A phenylalanine ends the chain of the target, a DUF83 domain-containing protein from Euryarchaeota, and shares the binding site with several leucines and arginines. Facing it is a helical minibinder of 90 residues. All structures here are computer models, and every effect on binding is predicted from them, not measured.

Target: MTDYIPVSGVVACHICPRRYYFERSEEHPESPRYTVCKQVSTHLGELLEAEQIWQEILCVLPEAAEDVRELFDECVAACSETKWERPVQVDLAVESDTLGIRGRVDKIFEDGTFAVTRSSAAPKAGVYNTDRLRIACYVACLKETLGRPVAGGYVEYVASGVCRYVEPQPRDRREMIKAIRAAKRVVAGELPPRPLRAPCEGCPHLERCTAGPRRLSDLF

Starting binder: GLEEIFEDFLEEYEERREEAVEDWAEDLLSDFENGTLSPINRELLEDVKTPEDMEEFMEEEREELREDLEKEKKVYYKRYRRLRRRLAAA

Each mutant is compared with the parent, the best design so far. Changes are always in the binder.

Problem: Binder Phe9, in helix 1, rests against target Leu216, Ser217 and Phe220. What does F9K do?

Solution: The calculation disfavors it, so Phe9 stays. The mutant cannot be placed reliably on the target, but a charged lysine probably suits this largely nonpolar patch less than a ring does.

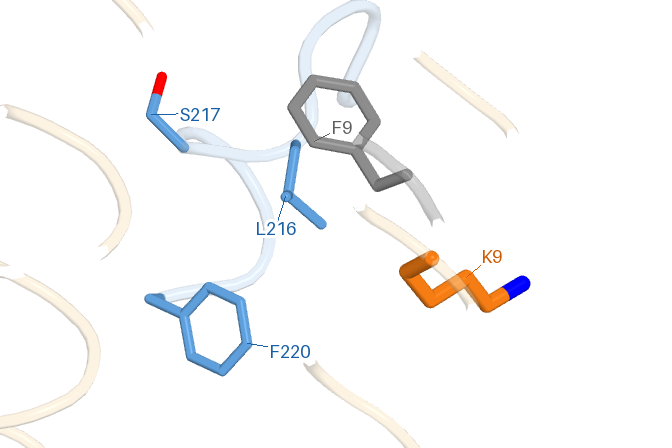
F9K beside target Leu216, Ser217 and Phe220, with the old side chain gray, the new one orange and target residues blue. In every panel, a dashed line is a polar contact in that particular model; some don't hold up in repeat predictions, and the text doesn't count them.

Problem: In helix 3, binder Glu61 forms a salt bridge with target Arg174, and binder Leu83 lies against target Phe220. How does E61A/L83V fare?

Solution: The pair is favored and becomes the parent. Ala61 only grazes target Arg174, as Val83 does target Leu219 and Phe220. These lighter contacts do not explain the gain, and neither change can be credited alone.

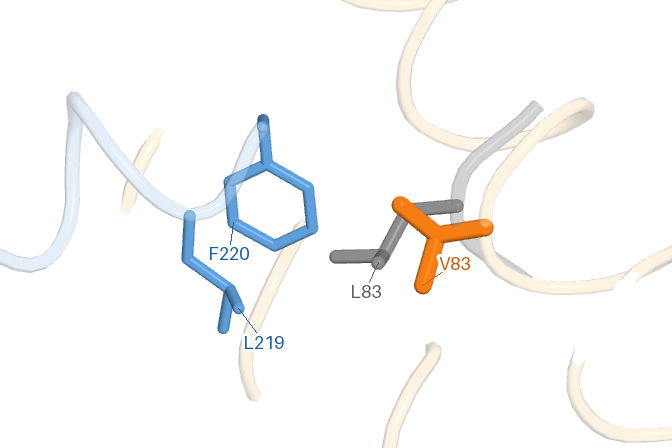
L83V beside target Leu219 and Phe220.

Problem: In binder helix 2, Ile40 contacts target Leu99 and Ile177, Asn41 brushes target Arg181, and Glu43 touches target Leu99 and pairs with Lys143. What follows from I40Y/N41D/E43W?

Solution: This mutant is strongly disfavored and set aside. Its position on the target is uncertain. Two large rings may crowd the surface, and tryptophan cannot keep the salt bridge.

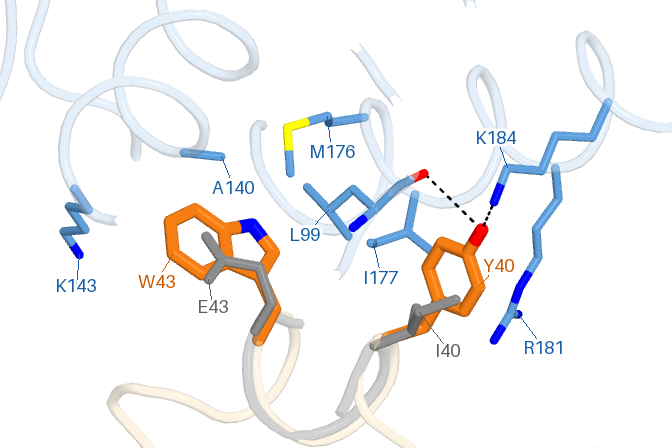
I40Y and E43W among target residues including Leu99, Lys143 and Ile177.

Problem: Binder Glu72, in helix 3, leans on target Leu196. Does shortening it with E72D matter?

Solution: Yes, the calculation strongly favors it, and it is carried forward. Asp72 still meets Leu196 and gains a salt bridge to target Arg197, as does binder Asp68. Binder Arg79 loses some contacts, including a close approach to the like-charged target Arg194. The shorter acid probably positions its charge better for this basic loop.

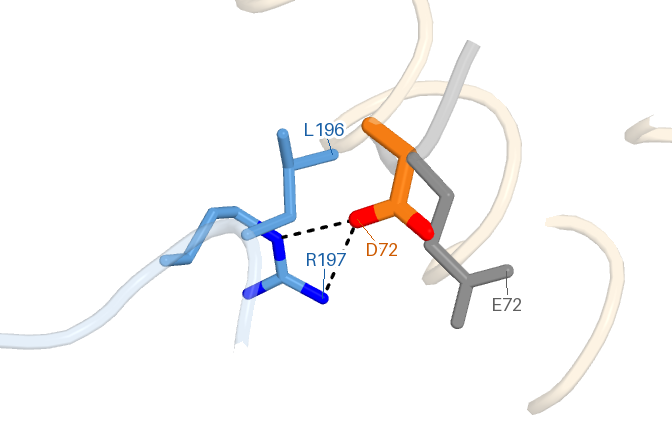
E72D beside target Leu196 and Arg197.

Problem: Binder Ala61 scarcely reaches target Arg174, while binder Val75, also in helix 3, sits on target Leu196 and Arg197. What about A61Y/V75F?

Solution: It is heavily disfavored, and the parent stands. The rings reach no new partners, and binder Asp68 loses its bridge to target Arg197 and lies near the like-charged target Glu175. Added bulk may upset the charge pairing.

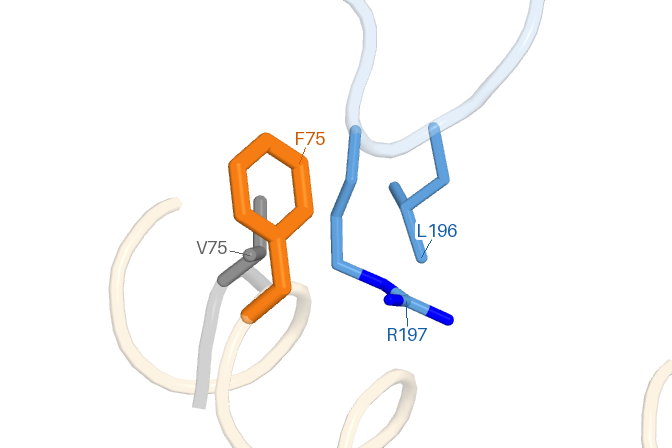
V75F beside target Leu196 and Arg197.

Problem: Binder Tyr80, in helix 3, presses against target Phe220. How does Y80R compare?

Solution: The change is disfavored by the calculation, so Tyr80 remains. Arg80 hardly meets Phe220, suggesting that an aromatic side chain covers that ring better.

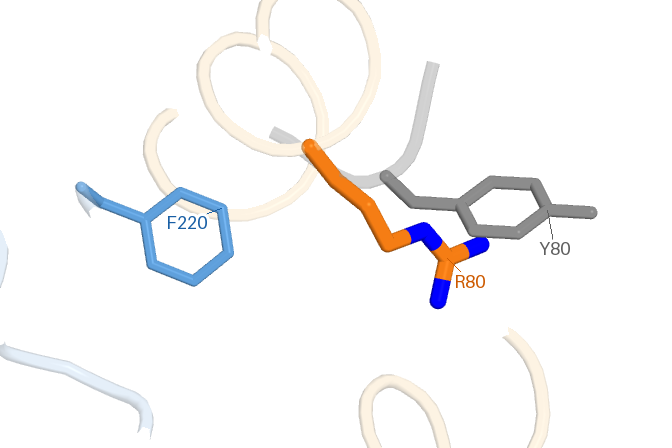
Y80R beside target Phe220.

Problem: Binder Glu46, in a loop, pairs with target Lys143 and touches Arg173. Binder Lys71, in helix 3, lies against the like-charged target Arg197. What does E46Q/K71E bring?

Solution: The calculation is about indifferent, and the parent is kept. Gln46 hydrogen-bonds to target Lys143 and still touches Arg173, while Glu71 contacts target Arg197 without a salt bridge. Each change may matter little, or the two may cancel.

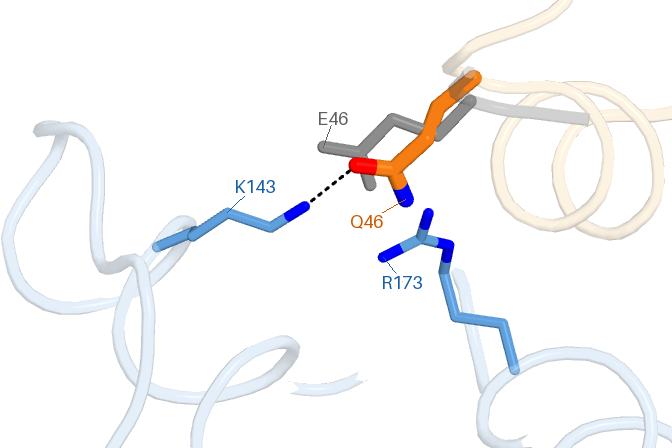
E46Q beside target Lys143 and Arg173.

Problem: In binder helix 1, Tyr13 skims target Leu196 and Trp24 skims target Arg181. Binder loop residue Asp47 pairs with target Arg173. Where does Y13Q/W24Y/D47N land?

Solution: It is disfavored and not retained. Gln13 has no lasting target contact, Tyr24 hydrogen-bonds to Arg181, and Asn47 only grazes Arg173. The lost salt bridge is a plausible cause, though it is not tested alone.

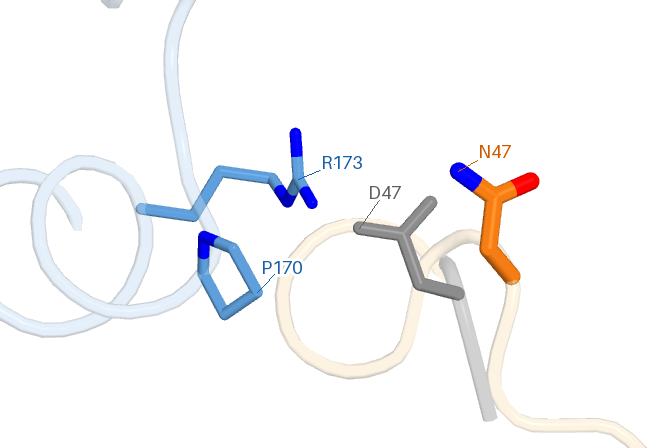
D47N beside target Pro170 and Arg173.

Problem: Binder Glu60, in helix 3, forms a salt bridge with target Arg174. What is the effect of E60D?

Solution: It is neither favored nor disfavored, leaving the parent in place. Asp60 keeps the bridge, and binder Phe57 and Ala61 settle against target Pro170 and Arg174, respectively. Either acid seems to serve here.

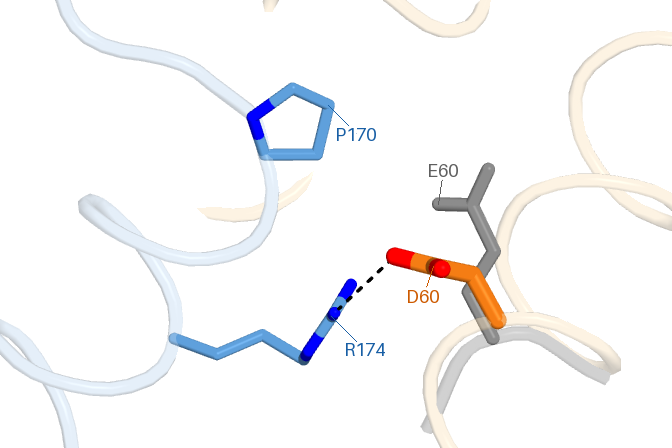
E60D beside target Pro170 and Arg174.

Problem: Binder Phe57, in helix 3, rests on target Arg174. Binder Glu46 and Glu60 pair with target Lys143 and Arg174, respectively. How does E46Q/F57Y/E60D do?

Solution: Favored by the calculation, it becomes the parent. Tyr57 spans target Pro170 and Arg174, Asp60 bridges target Arg171 and Arg174, and Gln46 hydrogen-bonds to Lys143. Binder Trp24 also reaches Arg174. Since E46Q and E60D appear in neutral mutants, the tyrosine is a likely contributor, perhaps together with Asp60.

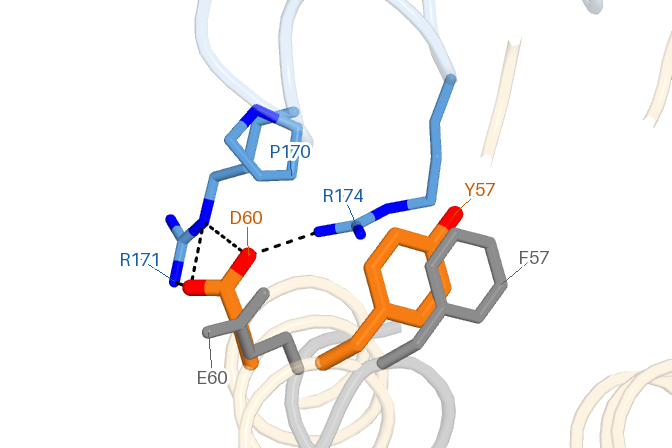
F57Y and E60D beside target Pro170, Arg171 and Arg174.

Problem: Binder Tyr57 now lies across target Pro170 and Arg174. What happens with Y57A?

Solution: The calculation disfavors it by a wide margin, so Tyr57 stays. Ala57 scarcely reaches Arg174, binder Trp24 loses its contact there, and binder Asp60 parts from target Arg171. The ring probably both fills space and steadies its neighbours.

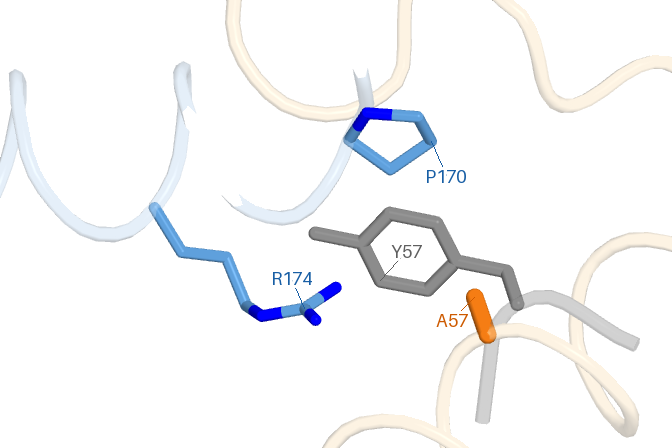
Y57A beside target Pro170 and Arg174.

Problem: Binder Asp72 touches target Leu196 and pairs with Arg197. How does D72Y fare?

Solution: It is strongly disfavored, and the parent holds. Tyr72 keeps the Leu196 contact but cannot form the salt bridge, which likely accounts for the drop.

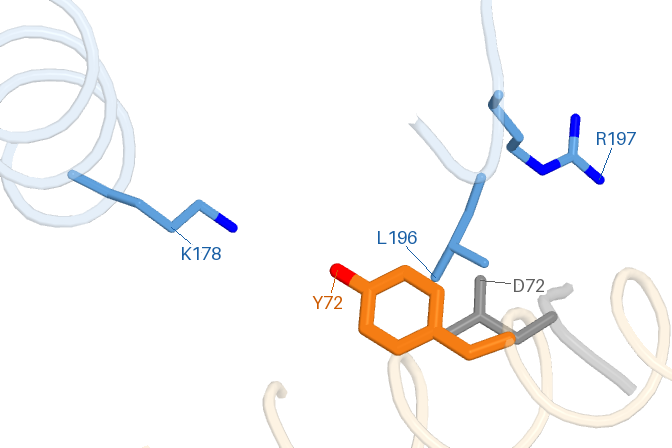
D72Y beside target Lys178, Leu196 and Arg197.

Problem: Along binder helix 3, Glu67 pairs with target Arg171, Asp72 pairs with target Arg197, and Val83 brushes target Leu219. What comes of E67Y/D72L/V83H?

Solution: The calculation sharply disfavors the trio, and none is kept. Tyr67 finds no stable partner, Leu72 rests on target Leu196, and His83 grazes target Leu219 and Phe220. Removing the acids probably costs more than target Arg171's new bridges to binder Glu64 and Asp68 repay.

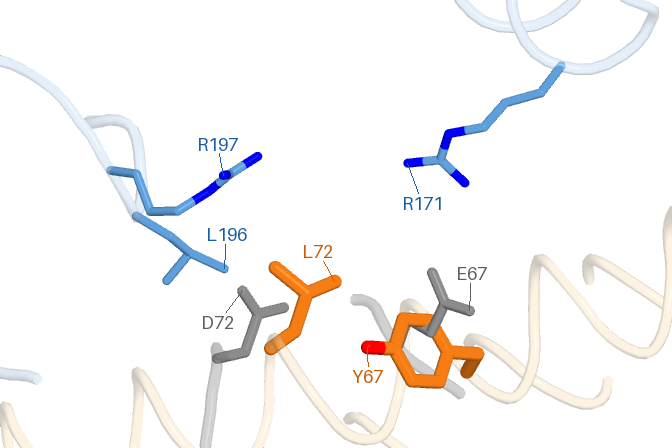
E67Y and D72L beside target Arg171, Leu196 and Arg197.

Problem: Binder Tyr76, in helix 3, contacts target Leu196 and Phe220. What does Y76R do?

Solution: The result is about even, so the parent stays. Arg76 keeps both contacts, perhaps through its long aliphatic stem. It gains a hydrogen bond to the Phe220 backbone as binder Arg79 loses one, a likely even trade.

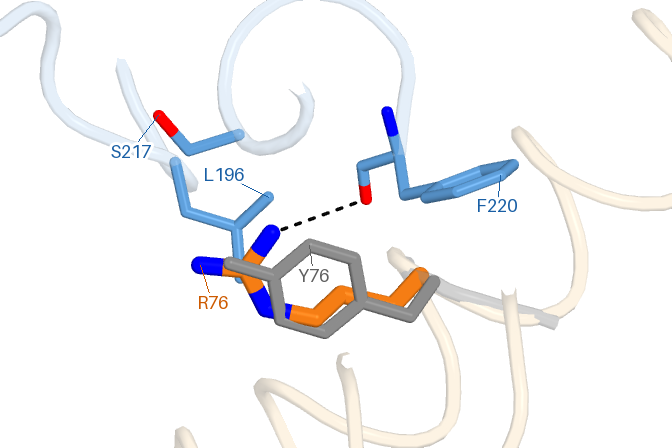
Y76R beside target Leu196, Ser217 and Phe220.

Problem: With binder Asp72 against target Leu196 and bridged to Arg197, how does D72I compare?

Solution: Isoleucine is disfavored by the calculation, and Asp72 remains. Ile72 meets Leu196 but offers Arg197 no charge, again suggesting that nonpolar contact cannot replace the bridge.

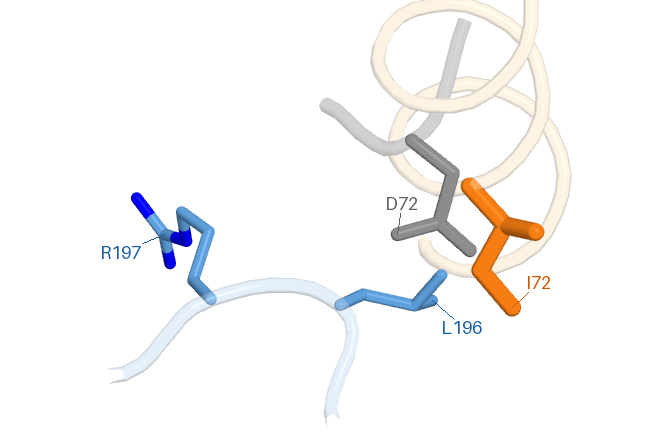
D72I beside target Leu196 and Arg197.

The best design overall carries E46Q/F57Y/E60D/E61A/E72D/L83V. The calculation strongly favors it over the start and models its interface with confidence.

Final binder: GLEEIFEDFLEEYEERREEAVEDWAEDLLSDFENGTLSPINRELLQDVKTPEDMEEYMEDAREELREDLEKDKKVYYKRYRRVRRRLAAA

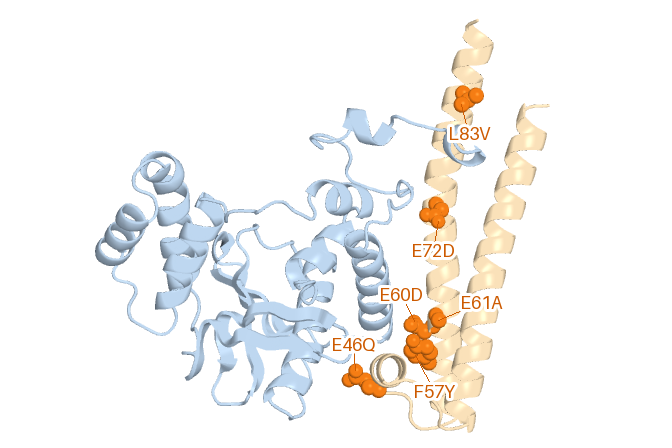
The final complex, with the target pale blue, the binder pale orange and side chains that differ from the start as orange spheres.

The predictions favor a binder that meets this target's arginines with well-placed acids and its nonpolar patches with rings. The clearest preference is for aspartate at binder position 72, facing target Arg197, over the longer glutamate or an uncharged tyrosine or isoleucine. Position 57 does best with a ring across target Pro170 and Arg174, in the best design a tyrosine flanked by the binder acids Asp60, Glu64 and Glu67. Around target Phe220, binder Phe9 and Tyr80 are preferred to the basic residues tried, although position 76 tolerates arginine.

Evidence from combined changes is less certain, but it supports keeping binder Ile40, Glu43 and Asp47, with glutamate or glutamine at 46. It also argues against adding bulky rings at 40 and 43, or at 61 and 75.